# Fitting an antibody to a TPR repeat

A lysine on the target lay between two aspartates of the starting antibody, one from the heavy chain and one from the light. Around it were more positive side chains and a patch of aromatic rings. The target was a TPR repeat from Chlorobiaceae, and the binder an antibody Fv.

Target sequence: MSGSVQFSTAILLLTLLLTAAEPAAGPLTAEEYYLSGKAKYHLKDYTGAIEDYNRAIELAPEVAKFFGSRGAAKRKLGDKRAAIADAQQAARLGDRQAQRILRFFGYDW

Starting design: VH: QVQLVQSGAEVKKPGASVKVSCKAFGYTFTLGQIHWVRQAPGQGLEWVGWIDPDAGITRYAQKFQGRVTMTRDTSISTAYMELSRLRSDDTAVYYCARAPEYYFLDALDYWGQGTMVTVSS VL: DIQMTQSPSSVSASVGDRVTIACQASQSIYKFLNWYQQRPGKAPQLLIYKASRLQSGVPSRFSGSGSGTDFTLTINSLQPEDFATYYCQQDWGNKYTFGGGTKLEIK

Modelled complex:
């Protein structure tokens, strides 16, 4: 009983992960786009990560971590100016790591 | 200690290609960009481009776009710069240099010894 | 591209002198400016990053200042080993650019 429940739950979670790369019938949440962007970032698909973070920001523009993560991906592509703009927005939204980085470089937000 | 060691001097004829290597020691090769900078005799420093060794992403100065290819082999911690269709004004010392993986800080903190490339008929 | 203009192109000075080298960017680069020293026959070495921060091992007689478009490198008691060429370089843009260099000659 307990082993079959765990196995069924694991299969469902794996199935959801495998189908997450397909177009969904319904819209994703901001957090789902953010997690998809993080997965693409770890796979070094920084352009794809930015696209997902853009969608997360469209859905929830007050969430600091979306800007911080988009900035990191832009930095990896060598777009330093755009990365700084995103760090500044994350800092305005209360991201303490963004605030420390900007302060280190002597910039306001 | 971080060290970048480059391949030896090369003499090439116009129209040929050259491939310079840069082997990294003393740090995790994928945690920093490798930049290439050249210096013609008696002239200043000229940025050629960079490679991110982790993802293989490259950015080239416009002057070299279409003639330069930067690659790496992470298994031997080595970056490469290949310059094609050489001409006499490509005669220069070619340096590799590291930019560490800090947010918004891309200063070139360690440099290779340089590789002289001479293009002459 | 962001152009970096360095002046003077050369300067002669005596041991103990104070020397100032200027670097101007064609647009604001905030504090994303680095200074390099190149001794004859050697690879360049990082002196100053982020306009004003000394790289480890650089003597305190070296200093940098500026932000935006105008930057200076100052050597406050010139030593014989400071005979070299000095380059500024911006790392604000997507593509890096160097100044034309300033050759410092000891009288």
């Amino acid at each position: 009983m307990s082993g079959s429940v765990q196995f069924s739950t694991a299969i469902l979670l794996l199935t959801l992960l495998l189908t997450a790369a397909e177009p969904a019938a319904g819209p994703l949440t901001a957090e789902e786009y953010y997690l998809s962007g993080k997965a693409k970032y770890h796979l070094k698909d920084y352009t794809g990560a930015i696209e997902d973070y853009n969608r997360a920001i469209e859905l929830a523009p007050e969430v600091a971590k979306f800007f911080g993560s988009r900035g990191a991906a832009k930095r990896k592509l060598g777009d330093k100016r755009a990365a700084i703009a995103d760090a500044q927005q994350a800092a305005r939204l209360g991201d303490r790591q963004a605030q420390r980085i900007l302060r280190f470089f002597g910039y306001d937000w | 200690q971080v060290q970048l060691v480059q391949s030896g001097a090369e003499v090439k004829k116009p129209g040929a290609s050259v491939k310079v290597s840069c082997k990294a020691f003393g740090y995790t090769f994928t945690l920093g960009q490798i930049h290439w900078v050249r210096q013609a005799p008696g002239q200043g420093l000229e940025w050629v481009g960079w490679i991110d060794p982790d993802a293989g992403i490259t950015r080239y100065a416009q002057k070299f776009q279409g003639r330069v290819t930067m690659t790496r082999d992470t298994s031997i911690s080595t970056a490469y710069m290949e310059l094609s269709r050489l001409r006499s004004d490509d005669t220069a010392v070619y340096y590799c240099a590291r930019a560490p993986e800090y947010y918004f800080l891309d200063a070139l903190d360690y440099w290779g010894q340089g590789t002289m490339v001479t293009v002459s008929s | 591209d962001i152009q970096m203009t360095q002046s003077p192109s050369s300067v002669s000075a005596s041991v103990g002198d104070r020397v100032t080298i200027a670097c101007q960017a064609s647009q604001s680069i905030y504090k994303f400016l680095n200074w390099y020293q190149q001794r004859p026959g050697k690879a360049p070495q990082l002196l100053i990053y982020k306009a004003s921060r000394l790289q480890s091992g650089v003597p305190s007689r070296f200093s940098g200042s500026g932000s935006g478009t105008d930057f200076t490198l100052t050597i406050n008691s010139l030593q014989p080993e400071d005979f070299a060429t000095y380059y500024c370089q911006q790392d604000w843009g997507n593509k890096y650019t160097f100044g034309g260099g300033t050759k410092l000659e000891i009288k």

All structures and binding effects here were predicted by computer, not measured in a laboratory. Each variant was built on and compared with the best design so far, called the working design. Binder residues are marked heavy or light, and numbering runs sequentially along each chain instead of following an antibody scheme.

1. In the model, heavy Q33E + heavy D106Y + light D91E seemed to leave complex formation unaffected. Both aspartates' salt bridges to target Lys80 disappeared, along with one to target Arg75. Heavy Tyr106 still rested against the lysine, and light Tyr96 gained a hydrogen bond to it, perhaps compensating. The starting design stayed.

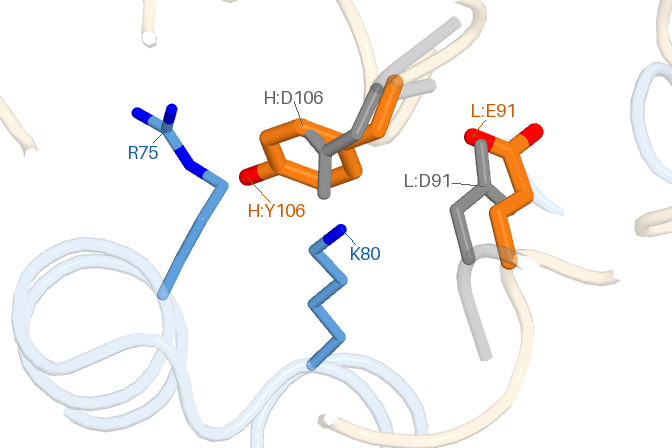
Heavy D106Y + light D91E beside target Arg75 and Lys80, with old side chains gray, new ones orange and target residues blue. Each close-up shows one of several predicted models, with close polar atoms joined by dashes; some don't hold up in repeat predictions, and the text doesn't count them.

2. Computationally, the binder carrying heavy W50D + heavy Y103D bound less well than the working design. Heavy Trp50 had covered target Leu77 and Gly78, and heavy Tyr103 had leaned on target Ile101. Small, charged aspartates probably suited those surfaces poorly, though the variant could not be placed reliably.

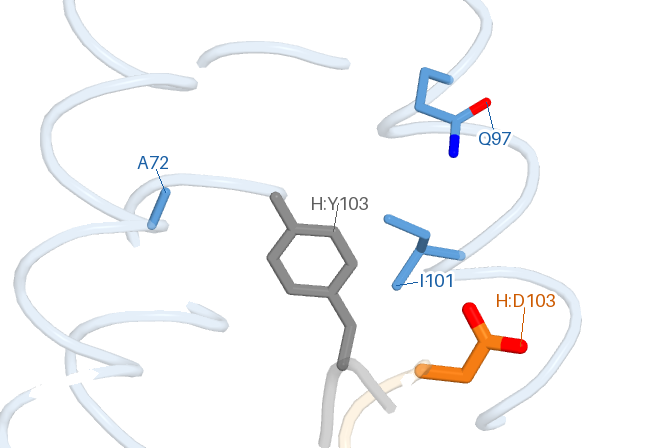
Heavy Y103D with target Ala72, Gln97 and Ile101.

3. Heavy Q33R + heavy A55S + heavy Y102F was expected to improve binding greatly, and became the working design. Where glutamine had only grazed target Arg75, heavy Arg33 hydrogen-bonded to its backbone. Heavy Phe102 traded a backbone hydrogen bond to that arginine for aromatic packing against target Phe104 and Phe105. Heavy Ser55 touched target Lys44 as alanine had. No single substitution could be credited.

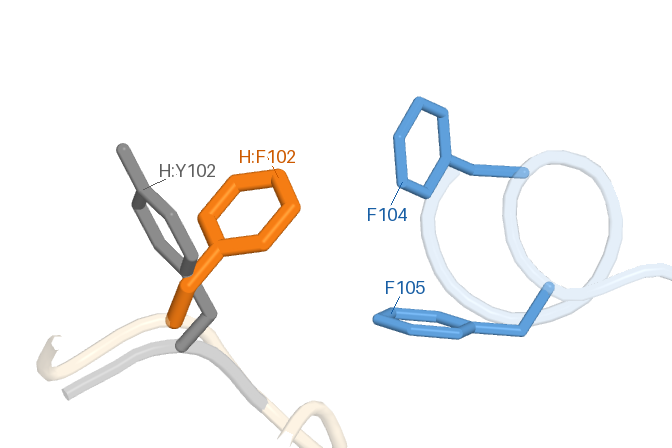
Heavy Y102F with target Phe104 and Phe105.

4. Relative to the working design, light Y30S + light F32W seemed to favor the modelled complex, and both were kept. Light Trp32 preserved packing against target Lys80, Ile84, Phe105 and Tyr107, and added a hydrogen bond to that tyrosine. This may have outweighed the packing lost as light Tyr30 shrank to serine.

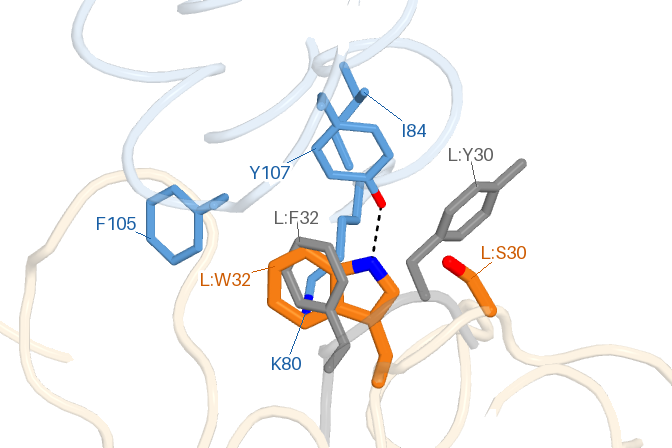
Light Y30S + light F32W with target Lys80, Ile84, Phe105 and Tyr107.

5. The binder carrying heavy R33Y + light R53N was computed to bind far less well. The arginines had hydrogen-bonded to the target backbone at Arg75 and Phe104, respectively. Their replacements may have lacked the reach or geometry to do so, but no dependable structure emerged.

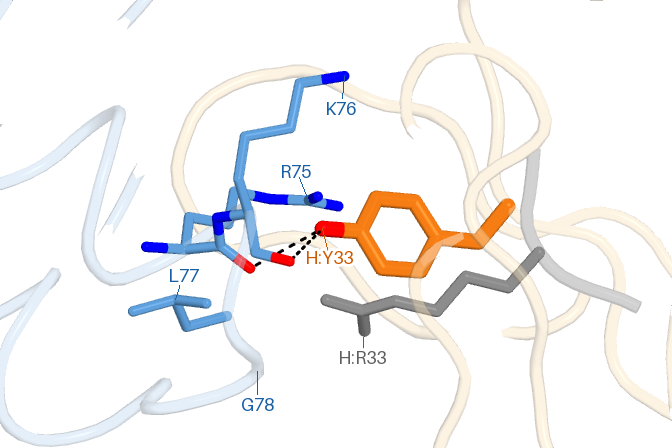
Heavy R33Y with target Arg75, Lys76, Leu77 and Gly78.

6. Light L33V was expected to weaken binding. Neither leucine nor valine made lasting contact with the target, so the contacts did not explain the result. A smaller side chain might have altered the support beneath the loop carrying light Trp32.

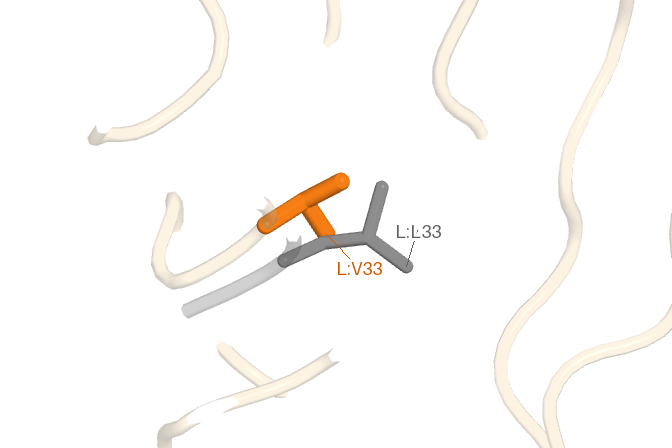
Light L33V, with no target residue close enough to draw.

7. Heavy Y103F + light R53K + light D91R seemed to strongly disfavor the predicted complex, whose arrangement became uncertain. Light Asp91 had formed a salt bridge with target Lys80, so arginine there plausibly turned attraction into repulsion. The milder substitutions, at positions contacting target Ile101, Phe104 and Phe105, could also have contributed.

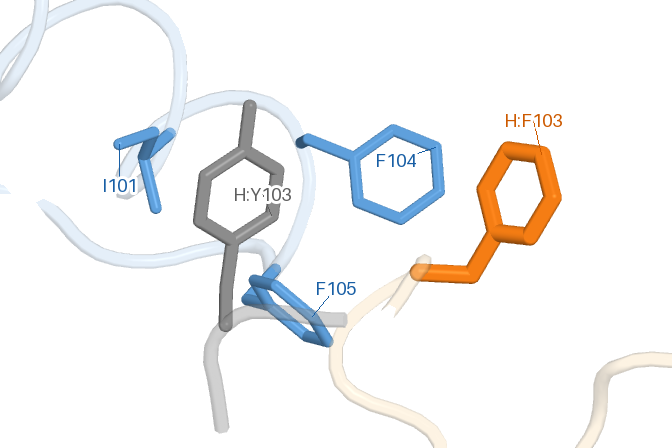
Heavy Y103F laid onto the earlier design's pose, with target Ile101, Phe104 and Phe105.

8. Computationally, heavy R33D + heavy D54W + light R53W bound much worse than the working design. It removed both arginines that gripped the target backbone, plus the aspartate paired with target Lys44. With no trustworthy placement, these likely costs could not be separated.

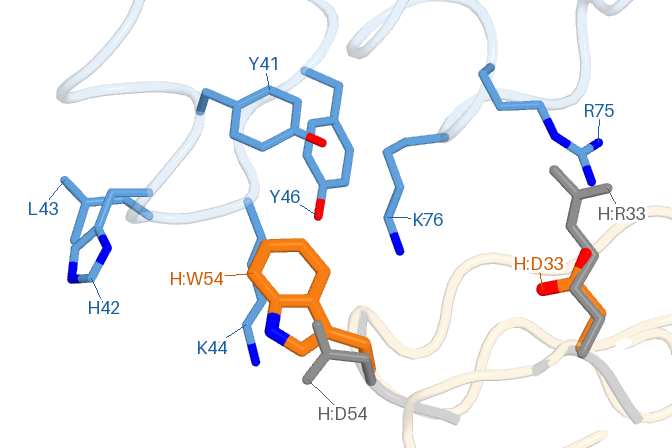
Heavy R33D + heavy D54W laid onto the earlier design's pose, near target residues including Lys44, Tyr46 and Arg75.

9. Light W32M was expected to leave binding about as it was, so tryptophan stayed. Methionine still lay against target Phe105 and Tyr107, but gave up the hydrogen bond and the contacts with target Lys80 and Ile84. A new hydrogen bond from light Asn94 to target Asp79 may have helped offset this.

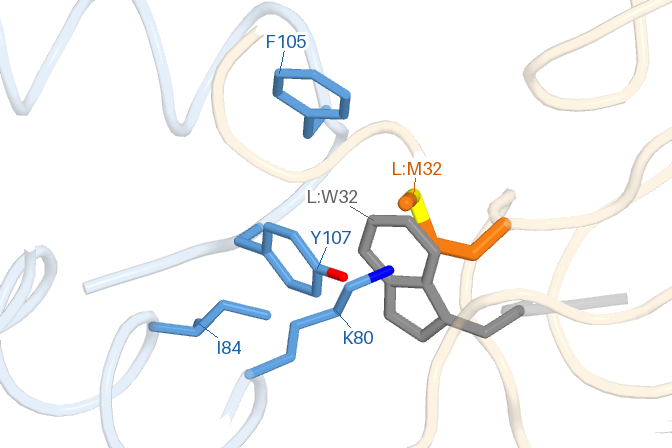
Light W32M with target Lys80, Ile84, Phe105 and Tyr107.

10. In the model, heavy R33Q + light W32F seemed to disfavor complex formation sharply. Restoring these starting residues removed the hydrogen bonds to target Tyr107 and the target Arg75 backbone, plus a contact with target Phe105. This suggested that at least one of the replaced residues mattered considerably.

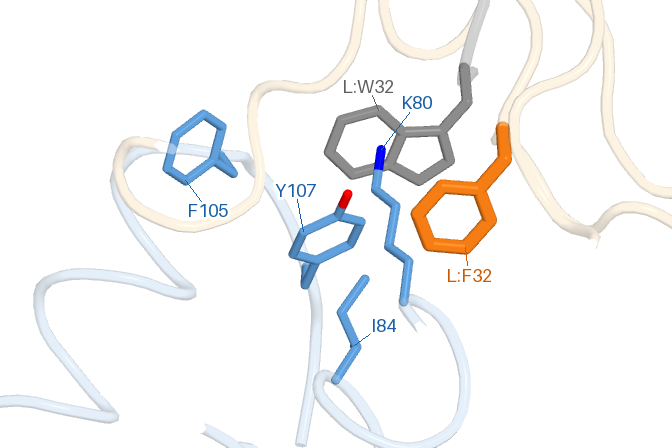
Light W32F with target Lys80, Ile84, Phe105 and Tyr107.

11. The binder carrying heavy Y103F + light G93S was computed to bind less well. Heavy Phe103 stayed against target Ile101 and Phe105 but lost its backbone hydrogen bond to target Arg75, while light Ser93 lacked glycine's faint contact with target Arg81. Removing a hydroxyl cannot directly remove a backbone bond, so a loop may have shifted.

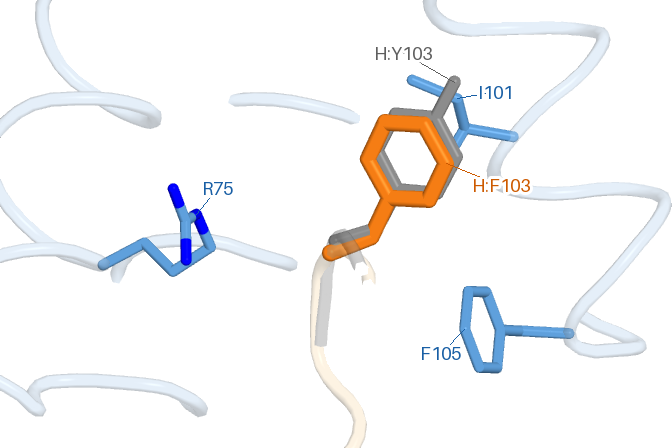
Heavy Y103F with target Arg75, Ile101 and Phe105.

12. Light K31S was expected to improve binding, and joined the working design. Neither residue touched the target consistently, but neighboring light Ser30 gained a hydrogen bond to target Tyr107. The benefit was probably indirect, through loop adjustment or less positive charge near a basic site.

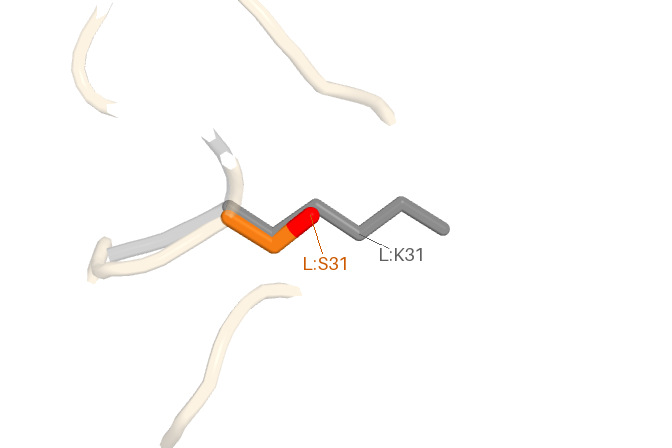
Light K31S, with no target residue near enough to show.

13. Heavy F102M + light W92E seemed to disfavor the modelled complex. Light Glu92 gained a salt bridge to target Arg81, but heavy Met102 lost contact with target Phe105, and light Ser30 lost its bond to target Tyr107. The new charge pair apparently could not cover those losses.

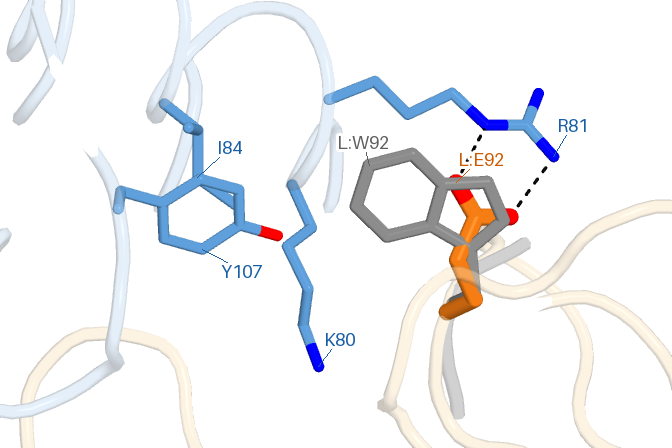
Light W92E with target Lys80, Arg81, Ile84 and Tyr107.

14. Computationally, the binder carrying light D91Q bound far worse than the working design. Glutamine preserved the backbone hydrogen bond to target Lys80 but, being neutral, lost the salt bridge. Heavy Leu105 and Asp106 also lost their bonds to target Arg75, suggesting that the aspartate helped organize a network spanning both chains.

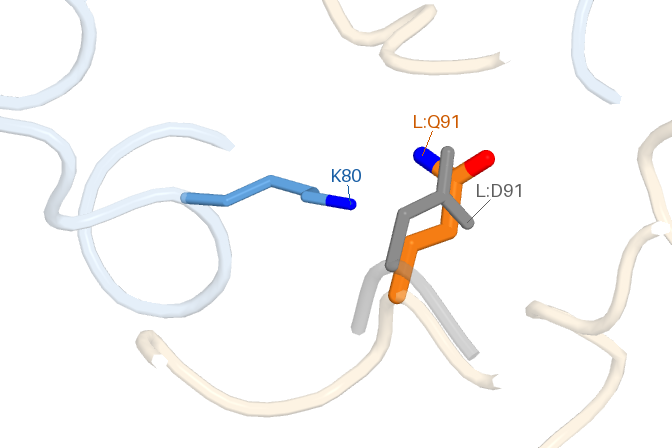
Light D91Q with target Lys80.

15. Light K50I was expected to leave binding essentially unchanged, and was not adopted. Isoleucine stayed against target Phe105 without lysine's hydrogen bond to its backbone. Either that bond mattered little, or a new one from heavy Arg59 to the target Gly78 backbone compensated.

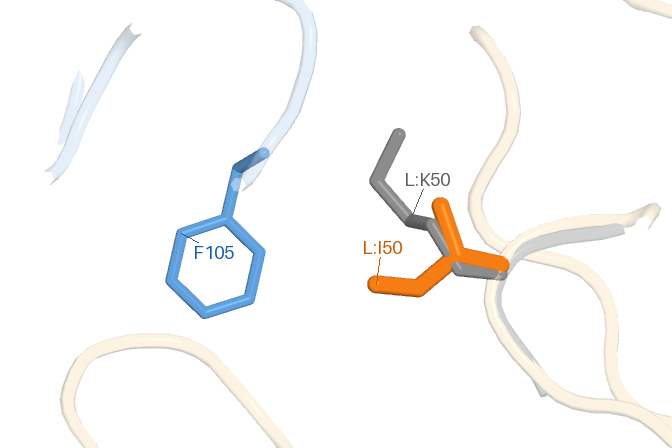
Light K50I with target Phe105.

16. Heavy R33H + heavy L105E + light W92Q seemed to disfavor the predicted complex heavily, leaving no reliable structure. Histidine may have fallen short of the target Arg75 backbone, while glutamate brought charge to where leucine had met target Phe105. The tryptophan that had rested on target Arg81 was also gone.

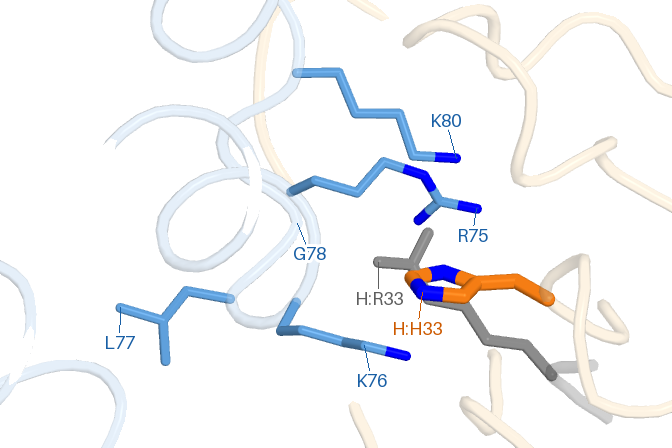
Heavy R33H with target Arg75, Lys76, Leu77, Gly78 and Lys80.

17. The binder carrying light W32H was computed to bind less well, despite new salt bridges elsewhere. Histidine kept the hydrogen bond to target Tyr107 but none of tryptophan's packing. Since methionine had been tolerated without that bond, covering target Phe105 and Tyr107 appeared to be the more important job.

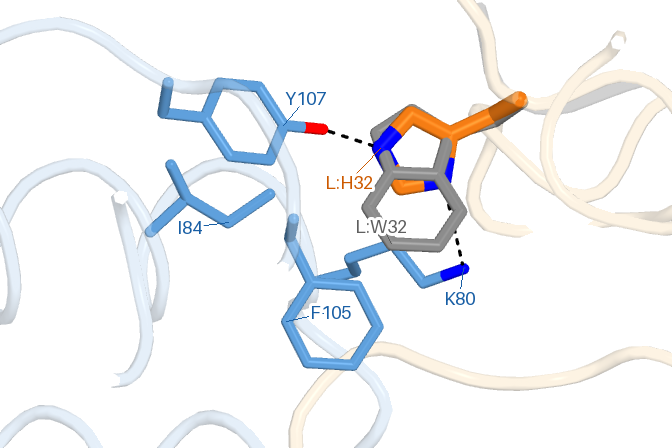
Light W32H with target Lys80, Ile84, Phe105 and Tyr107.

18. Heavy Y103F + light N94L was expected to leave binding about the same, and was set aside. Heavy Phe103 retained its packing and, this time, its backbone bond to target Arg75, suggesting that the hydroxyl was dispensable. Light Leu94 settled against target Asp79, while heavy Trp50 lost contact with target Gly78.

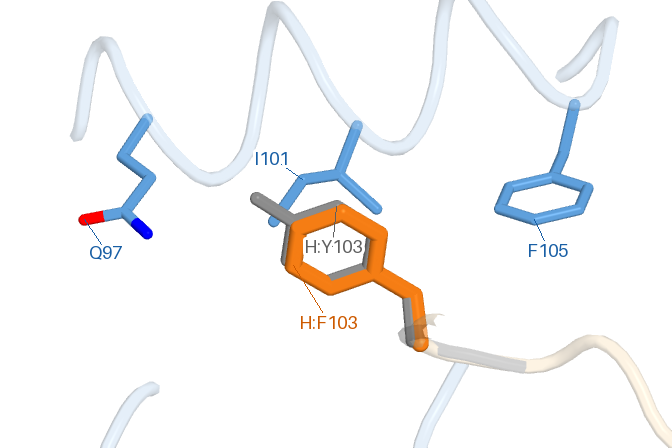
Heavy Y103F with target Gln97, Ile101 and Phe105.

The best design overall was variant 12, carrying heavy Q33R + A55S + Y102F and light Y30S + K31S + F32W. It was predicted to bind far better than the start, with a confidently modelled interface.

Final design: VH: QVQLVQSGAEVKKPGASVKVSCKAFGYTFTLGRIHWVRQAPGQGLEWVGWIDPDSGITRYAQKFQGRVTMTRDTSISTAYMELSRLRSDDTAVYYCARAPEFYFLDALDYWGQGTMVTVSS VL: DIQMTQSPSSVSASVGDRVTIACQASQSISSWLNWYQQRPGKAPQLLIYKASRLQSGVPSRFSGSGSGTDFTLTINSLQPEDFATYYCQQDWGNKYTFGGGTKLEIK

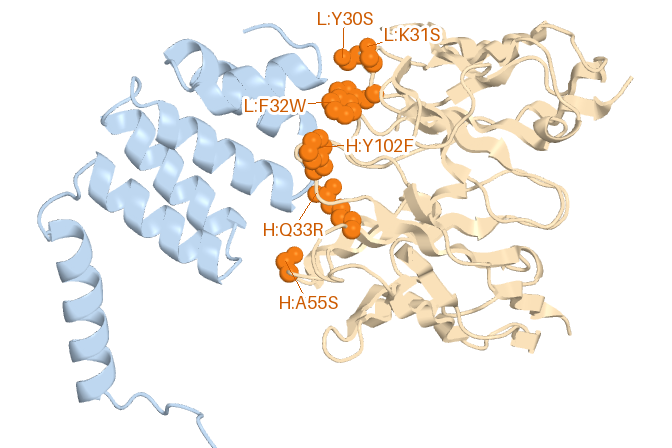
The whole final complex, with the target pale blue, the binder pale orange and side chains that differ from the start as orange spheres.

The predictions favored acidic side chains facing this target's basic residues: light Asp91 and heavy Asp106 around target Lys80 and Arg75, with heavy Asp52 and Asp54 meeting target Lys76 and Lys44. Charge alone was an incomplete guide, however. One variant lost both bridges to target Lys80 without a predicted cost, and heavy Arg33 reached the target Arg75 backbone despite their like charges. Every variant replacing heavy Arg33 fared far worse, though always alongside other substitutions.

Over target Ile84, Ile101, Phe104, Phe105 and Tyr107, the predictions favored large nonpolar side chains: heavy Phe102, Tyr103, Phe104 and Leu105, and tryptophan or methionine at light position 32, flanked by light Ser31 and Leu33. They argued against glutamine or arginine at light position 91, histidine at light position 32 and, judging from combined substitutions, trading hydrophobic contacts for acids simply because the site was positively charged.